# Minibinder variants against a DUF3467 domain-containing protein from Nitrospirota

Target sequence: MSEANDKTIALNVRLKPSESSAHPRATNYTNVSVAQGIAYVDFGFIEPTLLAAIAKTAKDGQAAPKGLDGTLVTRVAMGVDVLARLHQQIQQILVGLREARQPKPKA

Starting minibinder: SKEKDEEIDRLIDETLEKMSPALPLMQEYNRKYLGYTSVQKDGILYITVAKKVEKDNKEAEKILKKIQSQLQEILSLLNKLIIVLNQ

This is the structural model for those sequences.
Amino acid sequence: MSEANDKTIALNVRLKPSESSAHPRATNYTNVSVAQGIAYVDFGFIEPTLLAAIAKTAKDGQAAPKGLDGTLVTRVAMGVDVLARLHQQIQQILVGLREARQPKPKA
Amino acid sequence: SKEKDEEIDRLIDETLEKMSPALPLMQEYNRKYLGYTSVQKDGILYITVAKKVEKDNKEAEKILKKIQSQLQEILSLLNKLIIVLNQ
Repeated sequence: MSEANDKTIALNVRLKPSESSAHPRATNYTNVSVAQGIAYVDFGFIEPTLLAAIAKTAKDGQAAPKGLDGTLVTRVAMGVDVLARLHQQIQQILVGLREARQPKPKA
Repeated sequence: SKEKDEEIDRLIDETLEKMSPALPLMQEYNRKYLGYTSVQKDGILYITVAKKVEKDNKEAEKILKKIQSQLQEILSLLNKLIIVLNQ
């Protein structure tokens, strides 16, 4: 009987922190594209005062902004397998947020 | 405010609804064209290696475009949620 099954391997993973990766970097802009099995995620930062000025302009009834400058903080390439795992982790976070916001039957 | 809380809850639900079909689509691509899938549980990375990798580049590209479209919609919803949360 040689019914072929997919093989599963299990790996313990440790990420060693480094001085360059020890501090989180602020971002407030993302862009995602996918080609040939790789996702490219840009993480950017747009100055909050600039965002506030754009929002005020739109609220005052003016046309949408012509352009907006920000800083590219980092660009990450990940395979669709990594992307799927990140996607699942985000789902878990959102489920947890939803649960934390539900009224609890305590009293 | 009540209106803000309702908007947050609506955006969370809509985002999760849009995310639900994207995961199996990515896993289909991974199994058929990448040749493996993976999950993480209790700090352990489980990698499942497919026995056969398909070579239909046209179908693979079609699935990738659908994945990209779904993720762009999801990102738009996440951006809206972040805006409301910061108000």

All structures here were modeled, and the effects on binding are computed estimates that have not been tested experimentally.

## L75N

L75N made a better predicted binder than the starting design. In the binder's second helix, Leu75 had only grazed target Val32. Asn75 lay against target Thr30 and Val32 and hydrogen-bonded to Thr30, including its backbone. Binder Asn79 also gained a bond to that backbone and a contact with target Tyr29, although binder Leu78 lost touch with target Leu94. An amide probably suited this spot because it could satisfy polar groups on the target strand, which leucine cannot do. The swap was carried forward.

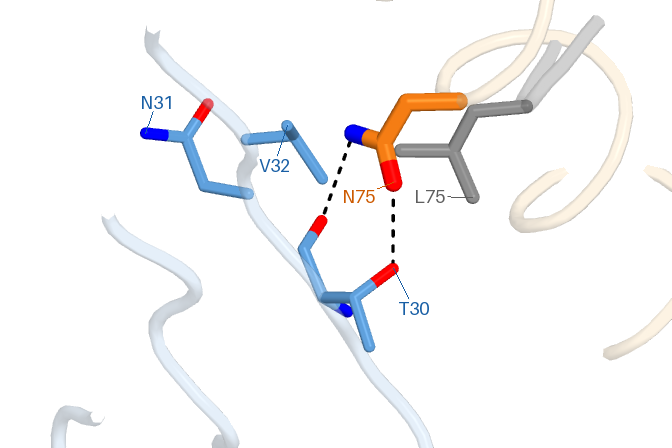
L75N beside target Thr30, Asn31 and Val32, with the old side chain in gray, the new one in orange and target residues in blue. These views use one predicted model apiece and draw its polar contacts as dashes; a bond that most other predictions lack is treated as absent in the text.

## I12L + L23N + A50I

With I12L + L23N + A50I, predicted binding was about level with the best design so far. In the binder's first helix, Leu12 kept isoleucine's contacts with target Leu97 and Arg98 and added Leu94. Asn23 traded leucine's packing against target Ala84, His87 and Gln88 for hydrogen bonds to His87 and Gln91. Loop residue Ile50 reached target Asp6, while binder Thr15 lost target Leu94. Gains and losses may have canceled, and no swap was kept.

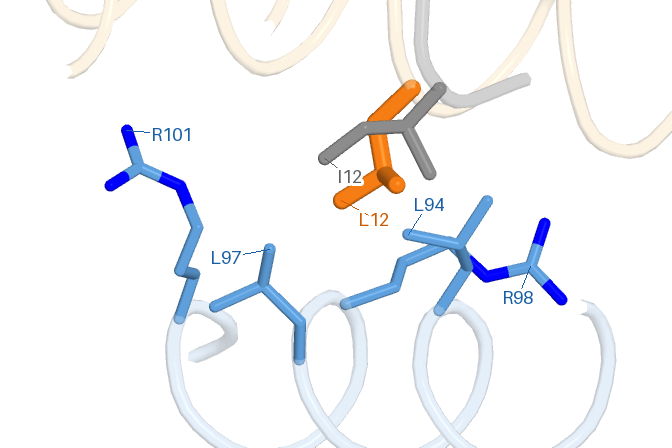
I12L with target Leu94, Leu97, Arg98 and Arg101.

## D13T + L23R + A50I

The D13T + L23R + A50I variant was predicted to bind about as well as the best design so far, and was set aside. Thr13 gave up aspartate's salt bridge to target Arg98. Arg23 lost leucine's contact with target Ala84 but stayed against His87 and Gln88, hydrogen-bonding to the latter. Ile50 only brushed target Asp6. The salt bridge seemed dispensable in this combination.

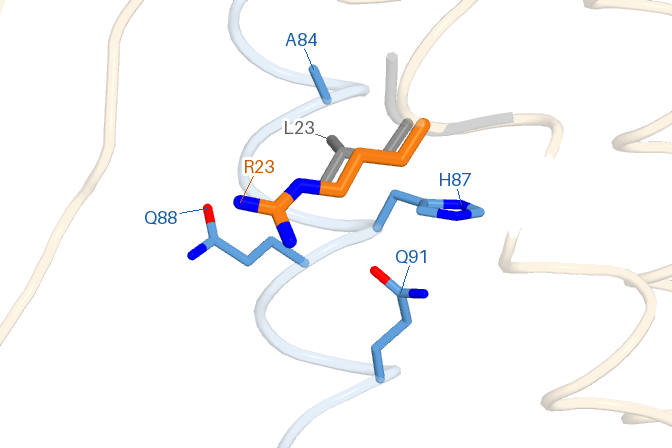
L23R with target Ala84, His87, Gln88 and Gln91.

## Y46H

Y46H was predicted to be harmless but brought no gain, so Tyr46 stayed. On the binder's second strand, tyrosine had rested against target Thr8 and Ala10, whereas the smaller histidine only skimmed Thr8, Ile9 and Ala10. This strand paired with the target through its backbone, which may have made the ring's contacts secondary.

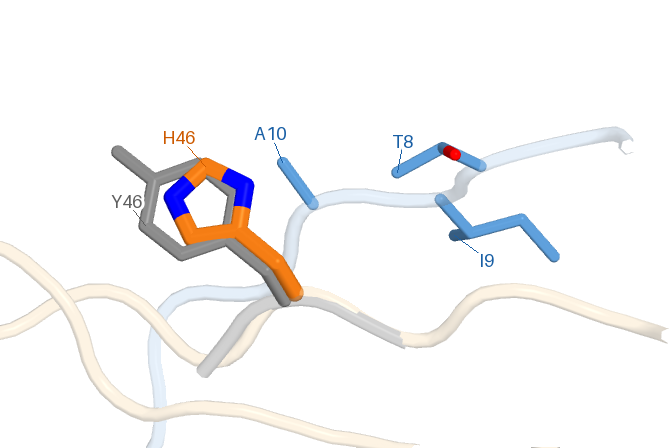
Y46H with target Thr8, Ile9 and Ala10.

## T37S + L71A + I82V

Predicted binding was stronger with T37S + L71A + I82V. Position 37, on the binder's first strand, had no steady target contact before or after. In the second helix, Ala71 lost leucine's contact with target Leu83 and only grazed Val32, while Val82 lost isoleucine's contact with target Asn28. Binder Ile67 newly met target Val34.

Smaller side chains may have let the helix settle differently against the target, but the contacts did not clearly explain the gain, and no swap could be credited alone. All three joined Asn75 in the best design so far.

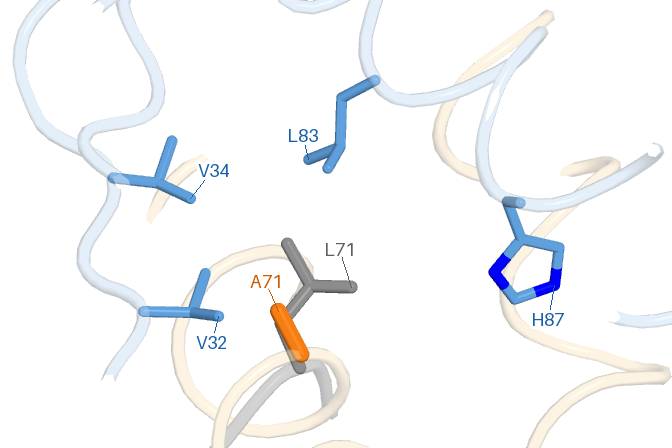
L71A with target Val32, Val34, Leu83 and His87.

## A22F + G43S + L81Y

A22F + G43S + L81Y produced a much poorer predicted binder and was discarded. Phe22, in the first helix, pressed against target His87, which alanine had hardly reached. Ser43 lost the loop glycine's faint contacts with target Leu11, Asn12 and Val13, and Tyr81, in the second helix, lost leucine's faint contact with target Leu94. Binder Tyr36 parted from target Asp81, and binder Ser38 lost its hydrogen bond to target Arg85. Added bulk or the loss of a flexible glycine may have displaced the binder's first strand, but the responsible swap was not isolated.

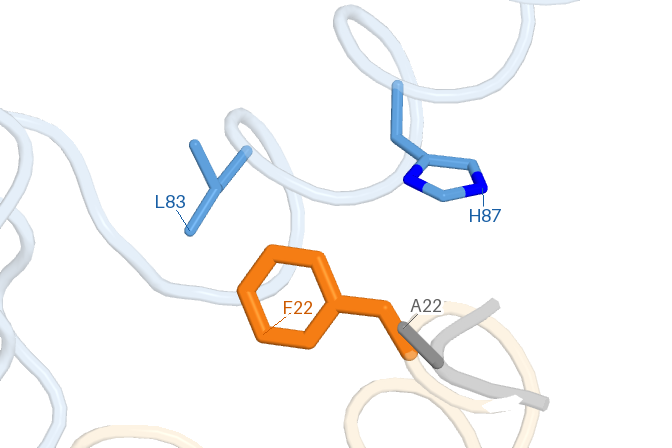
A22F with target Leu83 and His87.

## D5E + L45M + K51A

D5E + L45M + K51A left predicted binding essentially unchanged and was not adopted. Glu5, early in the first helix, preserved the salt bridge and backbone hydrogen bond to target Arg101. Met45 kept the strand pairing with target Leu11 and the contact with Val13 but lost Arg85. Ala51, like lysine, touched target Asn5 and bonded through the backbone to Asp6. The surviving backbone bonds could explain this tolerance.

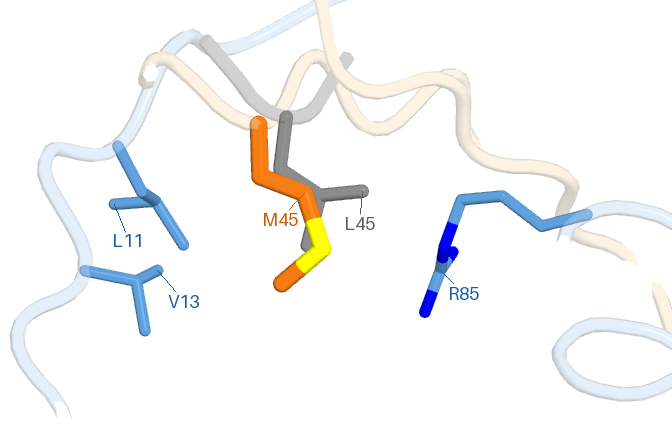
L45M with target Leu11, Val13 and Arg85.

## L23W + L34F + I67F

The L23W + L34F + I67F variant was predicted to bind worse and was dropped. Trp23 met the same target residues as leucine had (Ala84, His87 and Gln88), and Phe34 stayed against target Asp81. Phe67 shifted from target Val34 to Leu83. Binder Gln68 gained a hydrogen bond to the target Val34 backbone, but binder Asn30 lost its contact with target Val80 and its bond to the Asp81 backbone, and binder Ser38 no longer nestled against target Arg85. The larger rings may together have crowded the interface.

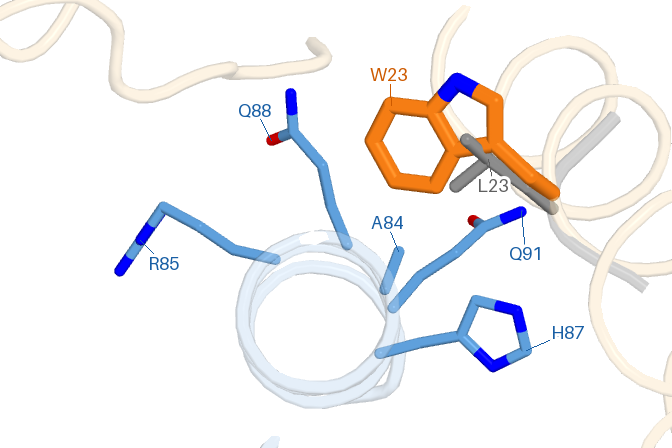
L23W with target Ala84, Arg85, His87, Gln88 and Gln91.

## V39A

V39A was neutral for predicted binding and was not kept. On the binder's first strand, valine had made only glancing contact with target Arg85 and Gln88, and alanine still grazed Arg85. There was apparently little to lose here.

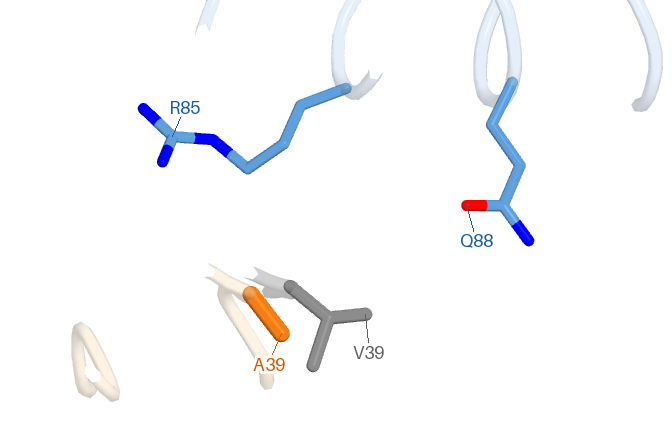
V39A with target Arg85 and Gln88.

## L78F

Neither a predicted gain nor a loss came from L78F. Both side chains leaned on target Ile90 from the binder's second helix. That hydrophobic spot seemed to accept a ring without rewarding it, and Leu78 remained.

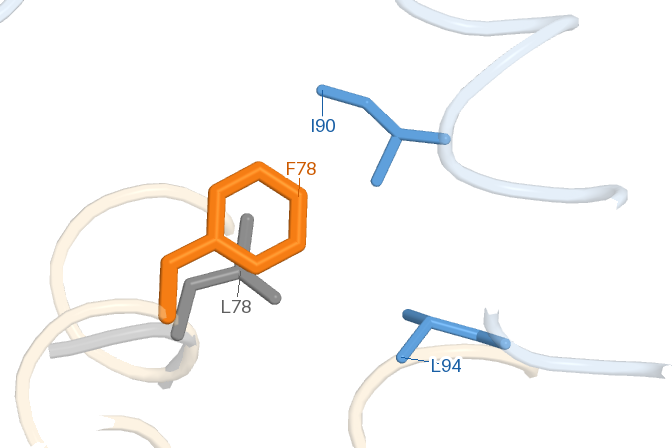
L78F with target Ile90 and Leu94.

## D5F + D9S + M26K

Predicted binding held steady with D5F + D9S + M26K, which was not taken forward. Both first-helix salt bridges to target Arg101 disappeared, but Phe5 lay against the arginine and kept the backbone bond, while Ser9 hydrogen-bonded to it. Lys26 retained methionine's contacts with target Val80, Leu83 and Ala84 and formed a hydrogen bond to His87. Lysine's long carbon chain probably stood in for methionine.

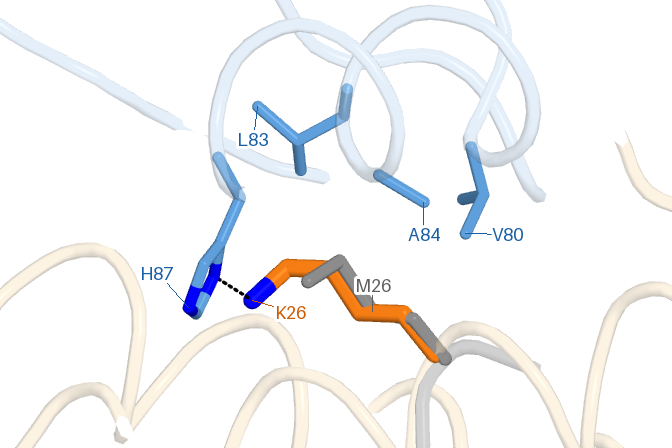
M26K with target Val80, Leu83, Ala84 and His87.

## D13N + L16I + L64I

D13N + L16I + L64I was predicted to be neither helpful nor harmful and was left behind. Asn13 replaced the salt bridge to target Arg98 with a hydrogen bond. Ile16 held target Leu94, Val95 and Arg98 but lost Gln91, which bonded to binder Ser20 instead. In the second helix, Ile64 moved from target Gln36 and Gly37 to Val34 and Ala35. These conservative swaps appeared mainly to redistribute contacts.

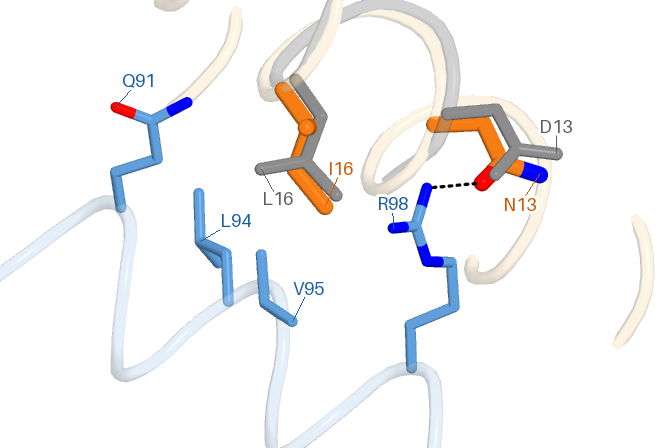
L16I and D13N with target Gln91, Leu94, Val95 and Arg98.

## L81V

L81V was about as good a predicted binder as the best design so far and did not replace it. Valine lost leucine's marginal contact with target Leu94, while binder Val82 picked up target Asn28. Losing that Leu94 contact was therefore unlikely to explain, by itself, the large predicted loss in the variant containing Tyr81.

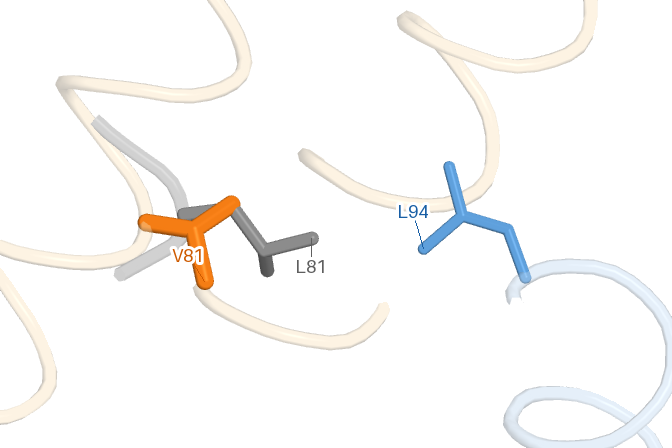
L81V with target Leu94.

## D5W + L45T + I47Y

There was no clear change in predicted binding with D5W + L45T + I47Y, and none of the swaps was retained. Trp5 exchanged the salt bridge to target Arg101 for packing, keeping the backbone bond. Thr45 lost target Val13 but held Arg85, and Tyr47 added a contact with target Leu11. Their backbones still paired with target Leu11 and Ile9, respectively, again suggesting that strand pairing mattered more than these side chains.

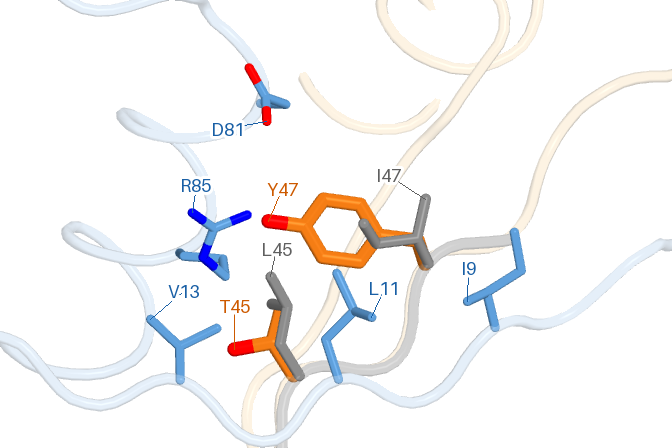
L45T and I47Y with target Ile9, Leu11, Val13, Asp81 and Arg85.

## N30S + Y36F + I74V

N30S + Y36F + I74V was predicted to be harmless, without earning a place in the design. At the far end of the first helix, Ser30 lost asparagine's contact with target Val80 but kept the hydrogen bond to the Asp81 backbone. Phe36 still met target Asp81, so the tyrosine hydroxyl seemed unnecessary. Val74, like isoleucine, lay only loosely near target His87.

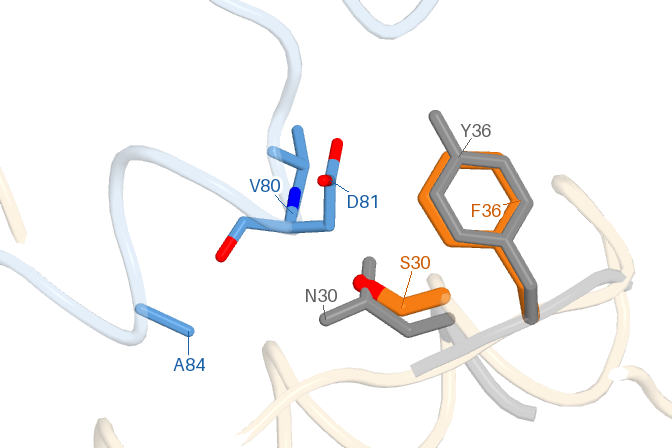
N30S and Y36F with target Val80, Asp81 and Ala84.

## D5N + I8V + A50G

For D5N + I8V + A50G, predicted binding was much the same, and the design stayed as it was. Asn5 turned the salt bridge to target Arg101 into a hydrogen bond, Val8 still touched that arginine, and Gly50 grazed target Asp6 as alanine had. Every residue tried at binder position 5 kept the backbone bond to Arg101, which may be why its charge mattered little.

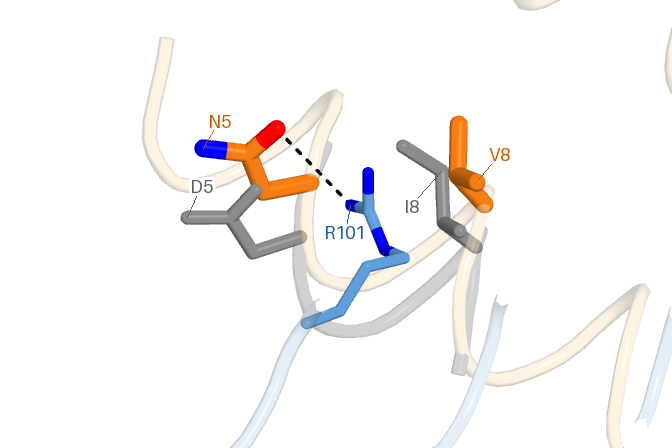
D5N and I8V with target Arg101.

## L23N + Y36K + Y46I

The L23N + Y36K + Y46I variant roughly matched the best design so far in predicted binding and was passed over. Asn23 again replaced leucine's packing with hydrogen bonds to target His87 and Gln91. Lys36 touched target Asp81 as tyrosine had, with no salt bridge despite the opposite charges. Ile46 made only light contact with target Thr8, Ile9 and Ala10, and binder Ile44 lost target Ala10. The new polar bonds may have offset the looser packing.

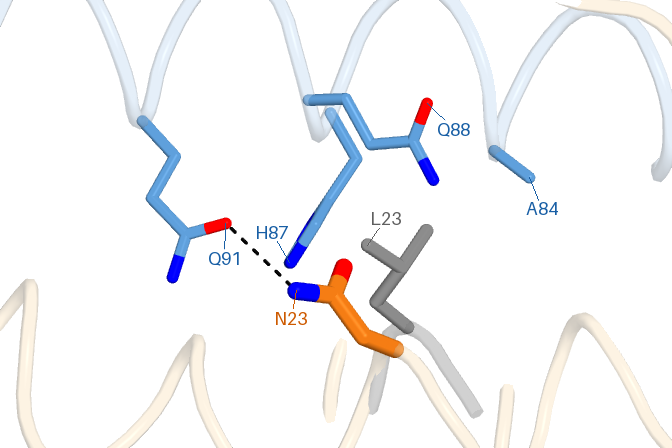
L23N with target Ala84, His87, Gln88 and Gln91.

## V49Y

V49Y made no appreciable difference to predicted binding and was not adopted. Tyr49 kept valine's backbone pairing with target Lys7 and added a contact with Ile9. Binder Ile83 gained target Leu51, while binder Tyr46 lost target Thr8. Extra side-chain contact along this strand again seemed to offer little.

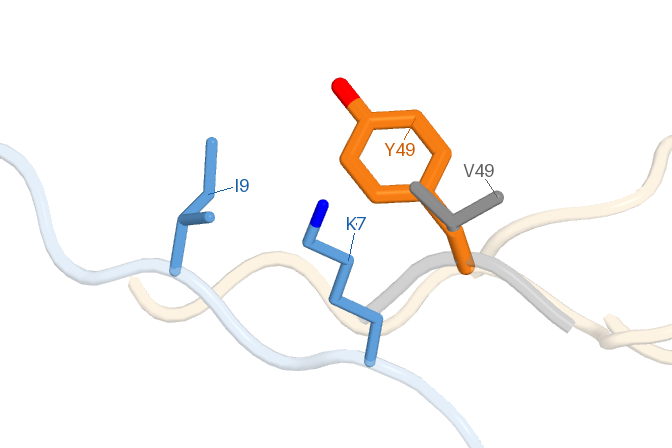
V49Y with target Lys7 and Ile9.

## The overall best design

The best design carried T37S + L71A + L75N + I82V. It was predicted to bind far better than the starting minibinder, and its interface was modeled with confidence.

Final sequence: SKEKDEEIDRLIDETLEKMSPALPLMQEYNRKYLGYSSVQKDGILYITVAKKVEKDNKEAEKILKKIQSQAQEINSLLNKLVIVLNQ

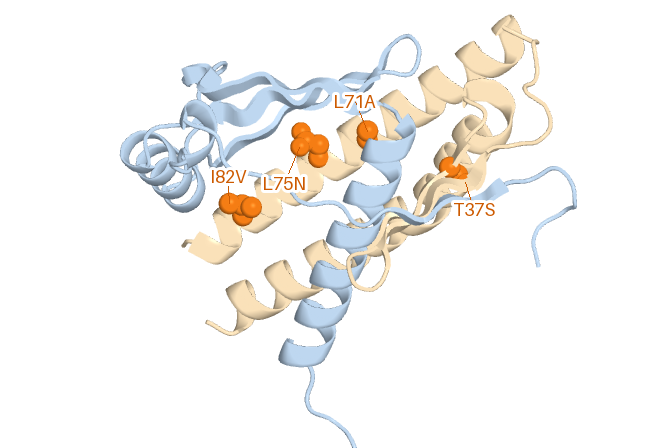
The whole final complex, with the target in pale blue, the binder in pale orange and side chains that differ from the start as orange spheres.

## What the predictions favored for this target

The predictions favored a binder that covered the target's helix from Val80 to Arg101 while also engaging its strands. Binder Ile12, Leu16, Met19, Met26 and Leu78 supplied hydrophobic contacts along that helix, and similar shapes or long carbon chains were accepted where tried. Binder Asp5, Asp9 and Asp13 paired with target Arg101 and Arg98, although variants with uncharged replacements held level. Position 23 accepted leucine, asparagine or arginine.

Binder positions 45, 47 and 49 paired with target Leu11, Ile9 and Lys7 through the backbone and tolerated varied side chains. The clearest side-chain preference was for asparagine over leucine at binder position 75, where it hydrogen-bonded to target Thr30. Smaller residues at 37, 71 and 82 were favored as a group.

The combinations to avoid were Phe22 with Ser43 and Tyr81, and Trp23 with Phe34 and Phe67. Each introduced multiple aromatic rings and loosened the binder's hold around target Asp81 and Arg85. Rings were tolerated at binder positions 5, 47, 49 and 78, so the predicted cost of bulk appeared to depend on where it was placed.